A phenylalanine, the only aromatic residue in a helical site rich in lysines and acidic side chains, marked the surface addressed on this target, a bacterial four helix bundle protein. The binder was a 113-residue nanobody, numbered here sequentially and not by an antibody scheme. All structures and binding outcomes were computed, and none was measured.

Target sequence: MKDFRELKCWQACRELQLFVVKKVVPLLPKEEKYRLVDQIVRAARSTTANIAEGYGRYHYLDNAKFCSNSRGSSYEVLDRLQAARDEELISEETFKEGEVLVWDAVKITNGYMNYLKKAKDPNA

Starting nanobody: EVQLVESGGGVVQPGGSLRLSCVASRIIIDGGTMAWYRQTPGNQRDWLATITFNNSEVYADSVKGRFTVSRDNAKNTVYLQMNSLRPEDTALYYCRDLINGYWGQGTLVTVSS

Structure prediction before any mutation:
Amino acid sequence: MKDFRELKCWQACRELQLFVVKKVVPLLPKEEKYRLVDQIVRAARSTTANIAEGYGRYHYLDNAKFCSNSRGSSYEVLDRLQAARDEELISEETFKEGEVLVWDAVKITNGYMNYLKKAKDPNA
Amino acid sequence: EVQLVESGGGVVQPGGSLRLSCVASRIIIDGGTMAWYRQTPGNQRDWLATITFNNSEVYADSVKGRFTVSRDNAKNTVYLQMNSLRPEDTALYYCRDLINGYWGQGTLVTVSS
């Protein structure tokens, strides 16, 4: 494994981030630019950023803490998508597509965190 | 340039089955998220199913239990297995690269007796 970009959890978060930026944001009205758009984009970008930062940590448990933060940001994306759906700013289709991408990110991140919590630090 | 090519459409009797294929002309990002849609004349394209890079599947209520999406990354191909077909499934079927927005040209499915 050459760097964090080969991690499945990072790849899942990247899919979610790109979905938000490329599909969801263009559907949101202009008046949401500094409100819902800002919130969901920030959360989506935090999903990948936290995985990358954790990967740079020496201790696996430090890495796992950042992965937990990434998972929290994935839940925040889901909440913002739910708000967008409830306010009829996105279709049920868009919501369901986003929801499955959030669950992929959460599930794969959970698997990686379990590995980190059980494994010994390779450089300890 | 990425091109998506659907195939496998045809004429089938009600209750029958078809398997659609969607082949990308070059490598899409490995494990990319792909979706199937269909369209009847004069209507918008209806979403049917999505398969994520991690092979998670989600379905529209109208096809859940009858349609199954899958993929073979070695062949750069996504499939839609359609069972228990009904006349209302008659449509032009498209695959889509969900994230990048690419569409295929479609393959026609006709369900009639």
């Amino acid at each position: 494994m050459k760097d964090f970009r080969e991690l499945k959890c990072w790849q899942a978060c990247r899919e979610l981030q790109l979905f938000v930026v490329k599909k969801v944001v263009p559907l949101l009205p202009k008046e949401e630019k500094y409100r819902l758009v800002d919130q969901i984009v920030r959360a989506a970008r935090s999903t990948t950023a936290n995985i990358a930062e954790g990967y740079g940590r020496y201790h696996y448990l430090d890495n796992a803490k950042f992965c937990s933060n990434s998972r929290g940001s994935s839940y925040e994306v889901l909440d913002r998508l739910q708000a967008a759906r409830d306010e009829e700013l996105i279709s049920e289709e868009t919501f369901k597509e986003g929801e499955v991408l959030v669950w992929d990110a959460v599930k794969i991140t959970n698997g990686y965190m379990n590995y980190l919590k059980k494994a010994k630090d390779p450089n300890a | 340039e990425v091109q998506l090519v659907e195939s496998g459409g045809g004429v089938v009797q009600p209750g029958g089955s078809l398997r659609l294929s969607c082949v990308a002309s070059r490598i899409i990002i490995d494990g990319g998220t792909m979706a199937w849609y269909r369209q009847t004349p004069g209507n918008q394209r209806d979403w049917l199913a999505t398969i994520t890079f991690n092979n998670s599947e989600v379905y529209a209520d109208s096809v859940k239990g009858r349609f199954t999406v899958s993929r073979d990354n070695a062949k750069n191909t996504v499939y839609l297995q359609m069972n228990s077909l009904r006349p209302e499934d008659t449509a032009l079927y498209y695959c889509r690269d969900l994230i990048n927005g690419y569409w295929g040209q479609g393959t026609l499915v006709t369900v009639s007796s």

In the starting model, the binder's CDR3 lay against target Leu18, Phe19, Lys22 and Lys23, and Thr33 of CDR1 hydrogen-bonded to target Glu15. CDR2 reached from target Gln11 across to Val100 and Asp104, while framework residues Trp47 and Asp61 met target Lys96. Each design was made from the best one so far, called the template.

## Design 1: F53I and N54R

Against the template, F53I with N54R was predicted to leave a far poorer binder. In CDR2, the Phe53 ring had rested on target Gln11, Ala12, Glu15 and Ile108, whereas isoleucine only grazed Gln11, Ala12 and Asp104. Arg54 kept the asparagine's contact with target Ile108 and added Asp104. Losing the broad aromatic face may have hurt, but the substitutions were not tested separately.

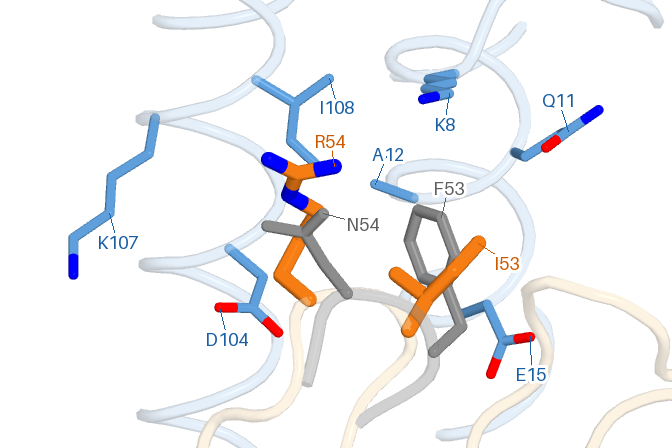
F53I and N54R near target Gln11, Ala12, Glu15, Asp104 and Ile108, with old side chains gray, new ones orange and target residues blue. Only one of the repeated predictions is pictured each time, with dashes for its possible hydrogen bonds; the discussion ignores those that don't recur across predictions.

## Design 2: T33R and T52I

Introduced together, T33R and T52I were a large setback for predicted binding. Binder Thr33 had hydrogen-bonded to target Glu15, and Thr52 in CDR2 had bonded to Asp104 while touching Val100 and Leu101. The variant could not be placed reliably on the target. Isoleucine lacks the hydroxyl for that bond, and arginine may have been too long despite the acidic neighbor.

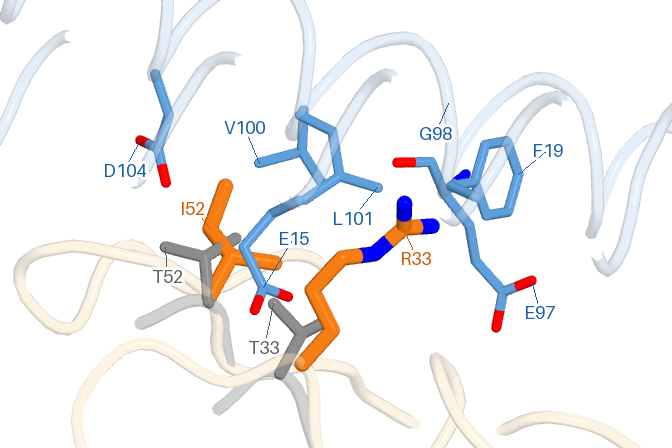
T33R and T52I laid onto the template's pose, near target Glu15, Phe19, Val100, Leu101 and Asp104.

## Design 3: T52S and L98I

Our calculations indicated that T52S with L98I strongly disfavored complex formation. Leu98 in CDR3 had lain against target Phe19, Lys23 and Glu97. Serine kept the hydroxyl of binder Thr52 but lost a methyl group, and isoleucine moved the branch at 98 toward the backbone. No dependable binding arrangement emerged, so contacts could not explain why such conservative changes cost so much.

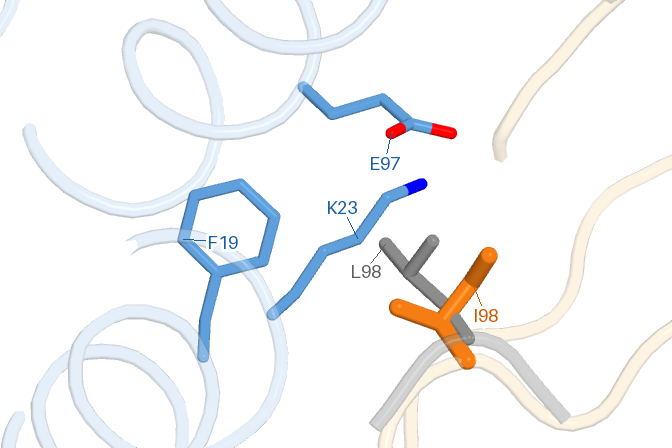
L98I laid onto the template's pose, beside target Phe19, Lys23 and Glu97.

## Design 4: T33E and A35S

T33E with A35S was expected to give a much weaker binder than the template. Both lay in CDR1, where Ala35 had only brushed target Glu97. The modelled complex was too uncertain to read, but replacing a hydrogen-bond partner of target Glu15 with another carboxylate plausibly introduced repulsion.

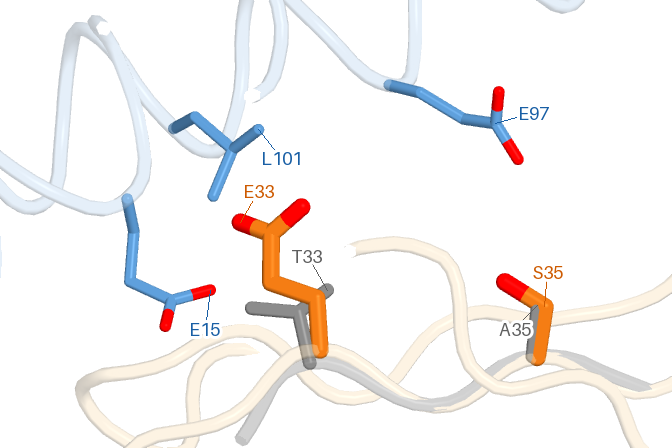
T33E and A35S laid onto the template's pose, near target Glu15, Glu97 and Leu101.

## Design 5: T50N and R96F

The pair T50N and R96F was a major setback for computed binding. Thr50 in CDR2 had been at the fringe of target Glu97, and Arg96 in CDR3 had sat near the like-charged target Lys23. Removing that charge might have seemed helpful, yet the variant had no trustworthy placement, and the cause remained unclear.

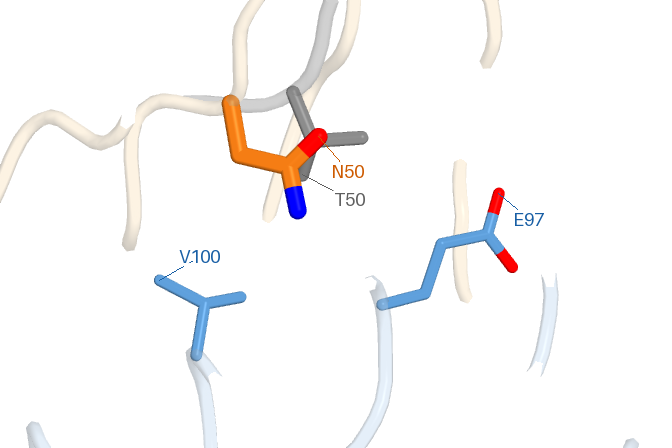
T50N beside target Glu97 and Val100.

## Design 6: D30G and E57T

Calculations indicated that D30G with E57T favored complex formation. Neither Asp30 in CDR1 nor Glu57 in CDR2 had touched the target consistently. Gly30 remained out of contact, Thr57 just reached target Val100, and binder Thr50 settled against Glu97. These small changes hardly explained the gain, although shedding negative charge near a site with several acidic residues may have helped. This design became the template.

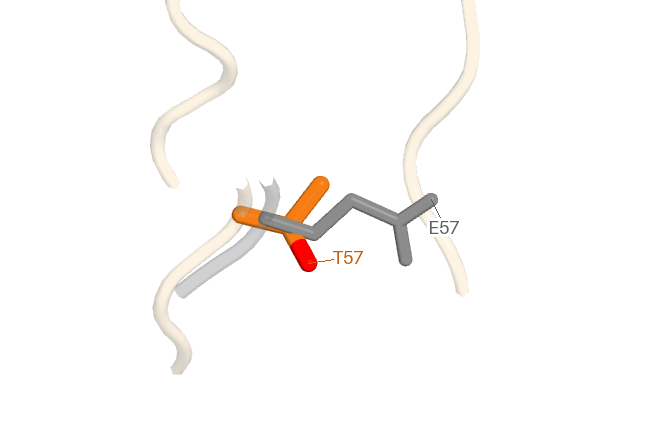
E57T, with no target residue close enough to be drawn.

## Design 7: T33L and N54A

Against the new template, T33L with N54A was predicted to make a better binder. Leu33 hydrogen-bonded to target Glu15 through the backbone and added packing against Glu15, Phe19 and Leu101, which suggested that it filled a nonpolar space threonine had left open. Binder Phe53 also gained a backbone bond to Glu15, though it lost target Ala12. Ala54 only skimmed target Asp104 and Ile108, loosening the asparagine's contact with the latter. Credit could not be divided, and both substitutions were carried forward.

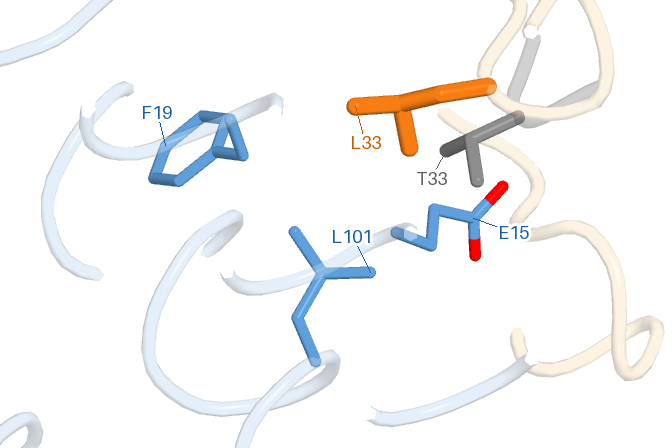
T33L among target Glu15, Phe19 and Leu101.

## Design 8: I99L

Introduced into this binder, I99L was a neutral change for predicted binding. At this CDR3 position, leucine covered target Leu18 and Phe19 as isoleucine had, so the patch seemed to accept either branching pattern at the same size. The template kept Ile99.

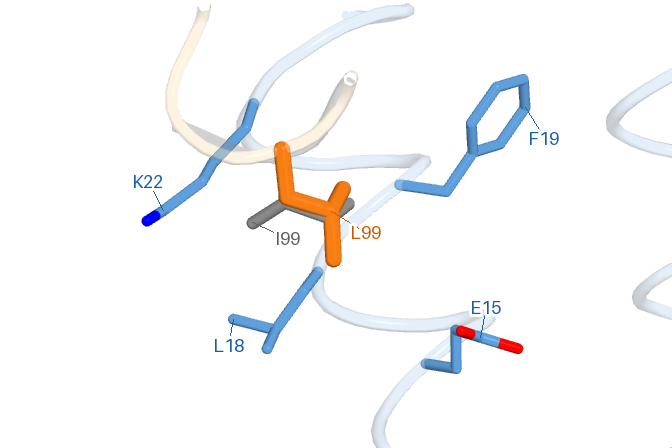
I99L near target Glu15, Leu18, Phe19 and Lys22.

## Design 9: L98T

Our calculations indicated that L98T favored association with the target. By this stage binder Leu98 made only glancing contact with target Lys23 and Glu97, whereas threonine sat against Lys23. Binder Phe53 regained target Ala12, while Trp47 lost a hydrogen bond to Glu97. A smaller, polar side chain probably suited these charged surroundings better than a loosely held leucine. Thr98 entered the template.

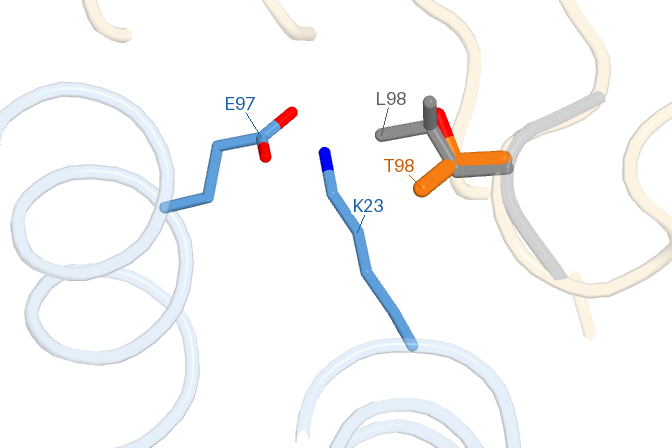
L98T beside target Lys23 and Glu97.

## Design 10: Y59F

Y59F was predicted to leave the binder essentially unchanged. Tyr59 in CDR2 had only a marginal contact with target Lys96, as did phenylalanine, so the hydroxyl appeared to contribute little. The substitution was not kept.

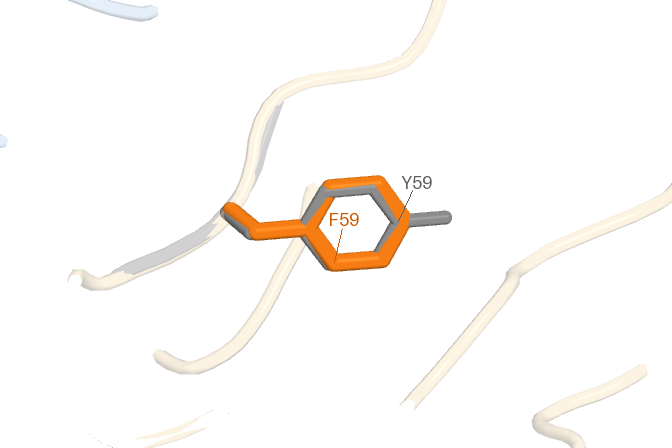
Y59F, with no target residue near enough to show.

## Design 11: Y59D

Y59D was neutral for modelled binding. Aspartate could in principle pair with target Lys96, but it stayed as peripheral as the tyrosine and formed no salt bridge. Tyr59 was retained.

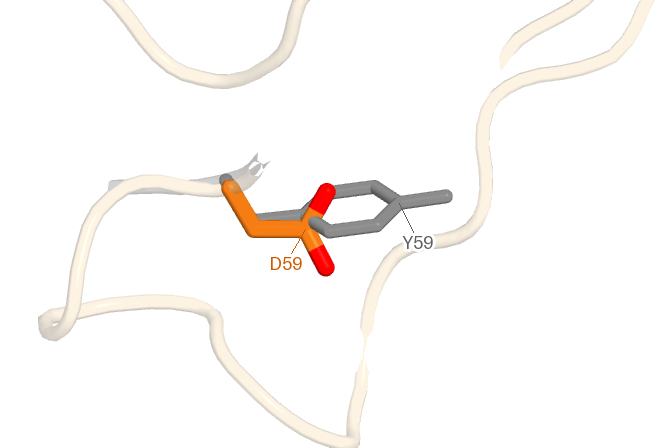
Y59D, with no target residue within drawing range.

## Design 12: A54S and S56R

By calculation, A54S with S56R neither favored nor disfavored the complex. In CDR2, Ser54 gained a hydrogen bond to target Asp104. Arg56 exchanged the serine's hydrogen bond to Asp104 for a salt bridge and also lay along target Val100. The extra contacts may have been offset by the cost of ordering a long side chain and removing water from charged groups. The template stood.

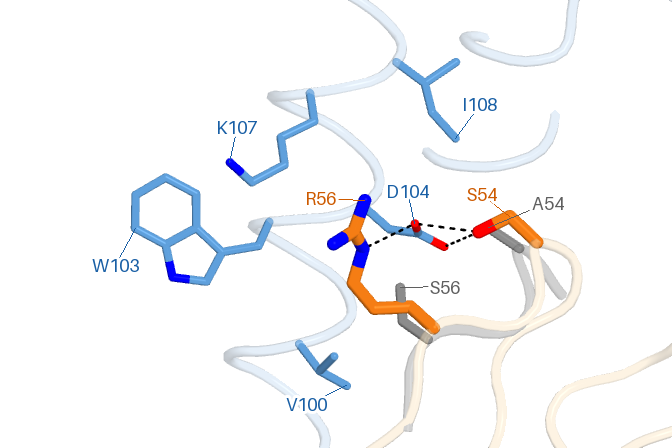
A54S and S56R near target Val100, Trp103, Asp104, Lys107 and Ile108.

## Design 13: I29T

Against the template, I29T was expected to give an equivalent binder. Ile29 in CDR1 had just brushed target Arg14, and threonine made no lasting contact, so there was apparently little to lose. It was not adopted.

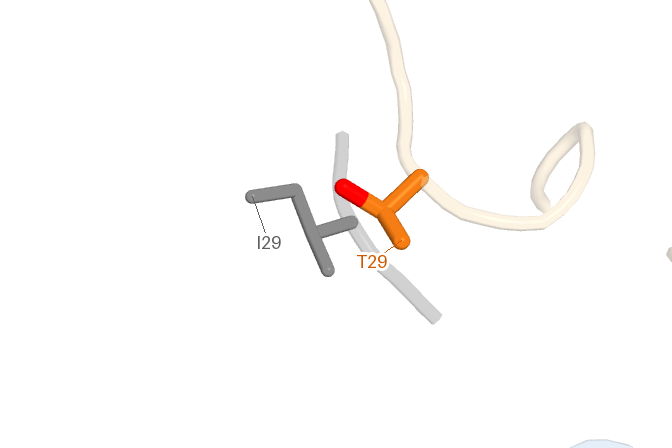
I29T, with no target residue close enough to appear.

## Design 14: V58A and I99L

Introduced together, V58A and I99L made little difference to predicted binding. Val58 in CDR2 had leaned on target Lys96, and alanine touched Val100 instead. Leu99 again covered target Leu18 and Phe19, although binder Leu33 lost touch with Phe19. Since I99L alone had been neutral, position 58 seemed to tolerate trimming. Neither change was kept.

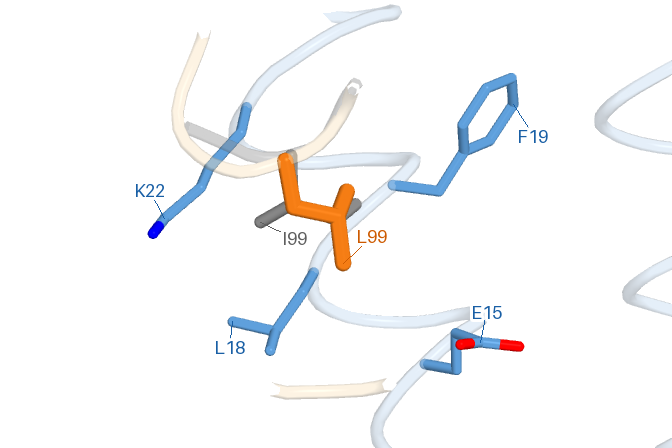
I99L beside target Glu15, Leu18, Phe19 and Lys22.

## Design 15: I29V and I99T

Our calculations indicated that I29V with I99T disfavored complex formation. Val29 lost the faint contact with target Arg14, and Thr99 kept target Leu18 but no longer reached Phe19. Binder Asn100 gained a hydrogen bond to target Lys22, but the backbone bonds from Leu33 and Phe53 to target Glu15 disappeared. Because I29T had been harmless, the smaller, polar residue at 99 was the likelier cause. The template was unchanged.

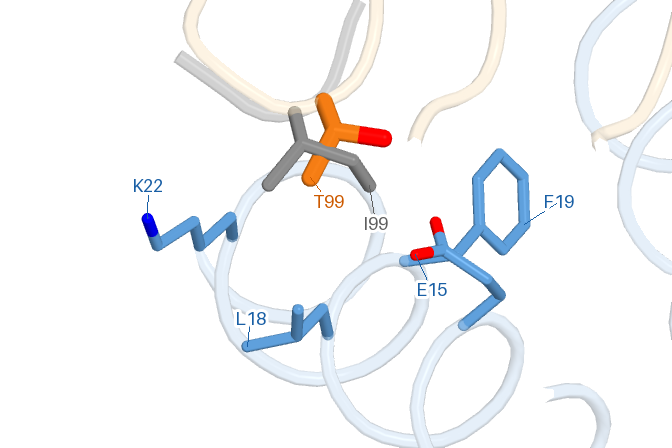
I99T near target Glu15, Leu18, Phe19 and Lys22.

## Design 16: Y59R

Y59R was predicted to leave binding about where it was. Arginine, like tyrosine, merely grazed target Lys96, and binder Phe53 slipped off target Ala12. With aromatic, acidic and basic residues all tolerated, position 59 appeared to lie outside the working interface. Tyr59 stayed.

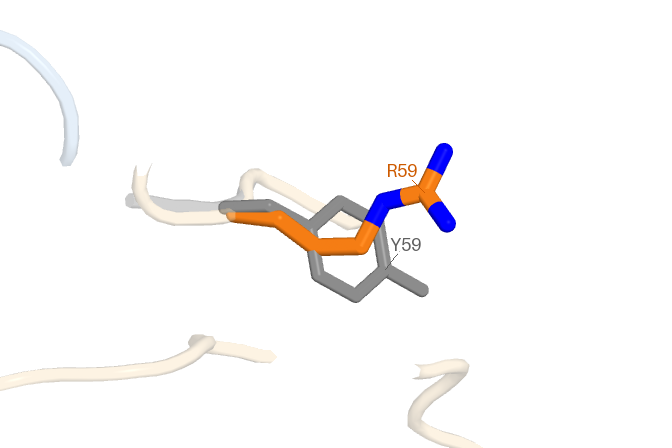
Y59R, with no target residue near enough to be drawn.

## Design 17: L33W and I99Y

L33W with I99Y was a severe setback for computed binding. Trp33 kept the backbone bond to target Glu15 and the contact with Phe19, but traded Leu101 for Leu18. Tyr99 left target Phe19 and hydrogen-bonded to Arg14, while still touching Leu18. Binder Trp47 also lost target Lys96, and Phe53 lost Ala12. Large rings at both positions may have crowded a patch that aliphatic side chains had fitted. The pair was discarded.

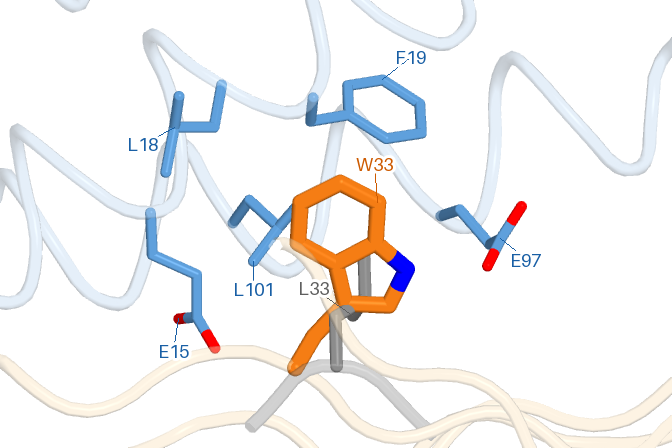
L33W among target Glu15, Leu18, Phe19, Glu97 and Leu101.

## Design 18: T50K and A54N

Calculations indicated that T50K with A54N strongly disfavored the complex, and no reliable bound model was obtained. Binder Thr50 had by now been hydrogen-bonded to target Glu97 and nestled against it, while Ala54 lay at the edge of Asp104 and Ile108. Asparagine at 54 had been accommodated in the starting design, so lysine was the likelier problem, perhaps lacking room despite its complementary charge.

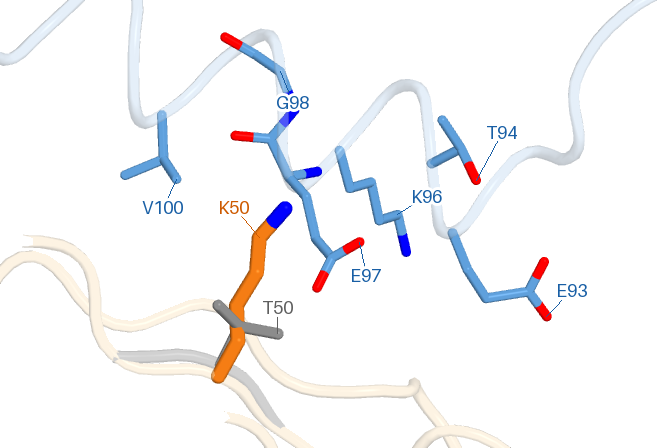
T50K laid onto the template's pose, near target Glu93, Lys96, Glu97 and Val100.

## What the predictions favored

The best design overall was design 9, carrying D30G, T33L, N54A, E57T and L98T. It was predicted to bind far better than the starting nanobody, with a confidently modelled interface.

Final sequence: EVQLVESGGGVVQPGGSLRLSCVASRIIIGGGLMAWYRQTPGNQRDWLATITFANSTVYADSVKGRFTVSRDNAKNTVYLQMNSLRPEDTALYYCRDTINGYWGQGTLVTVSS

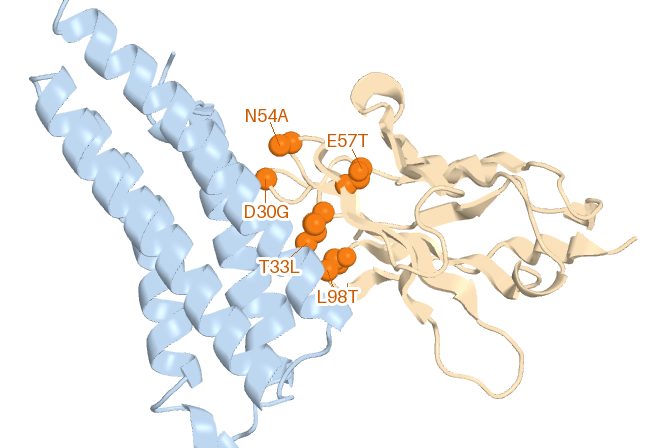
The final complex, with the target pale blue, the binder pale orange and side chains that differ from the start as orange spheres.

The predictions favored medium-sized aliphatic side chains around target Phe19: leucine at binder position 33, reaching Leu101, and isoleucine or leucine at 99, covering Leu18. Beside them, binder Phe53 lay across target Gln11, Ala12 and Glu15, and both it and Leu33 held Glu15 through backbone hydrogen bonds.

Small hydroxyl-bearing residues suited the charged parts of the target, with binder Thr50 at Glu97, Thr52 and Ser56 at Asp104, and Thr98 at Lys23. Framework Trp47 lay along target Glu93, Lys96 and Glu97, and Asp61 formed a salt bridge with Lys96. Binder positions 29, 58 and 59 were tolerant but offered no gain.

The models argued against charged or bulky residues at binder position 33, threonine or tyrosine at 99, and replacing Thr50, Thr52 or Phe53, although each of these warnings came from paired substitutions. Adding a charge opposite to a nearby target residue never improved predicted binding in these designs, and a close fit appeared to matter more.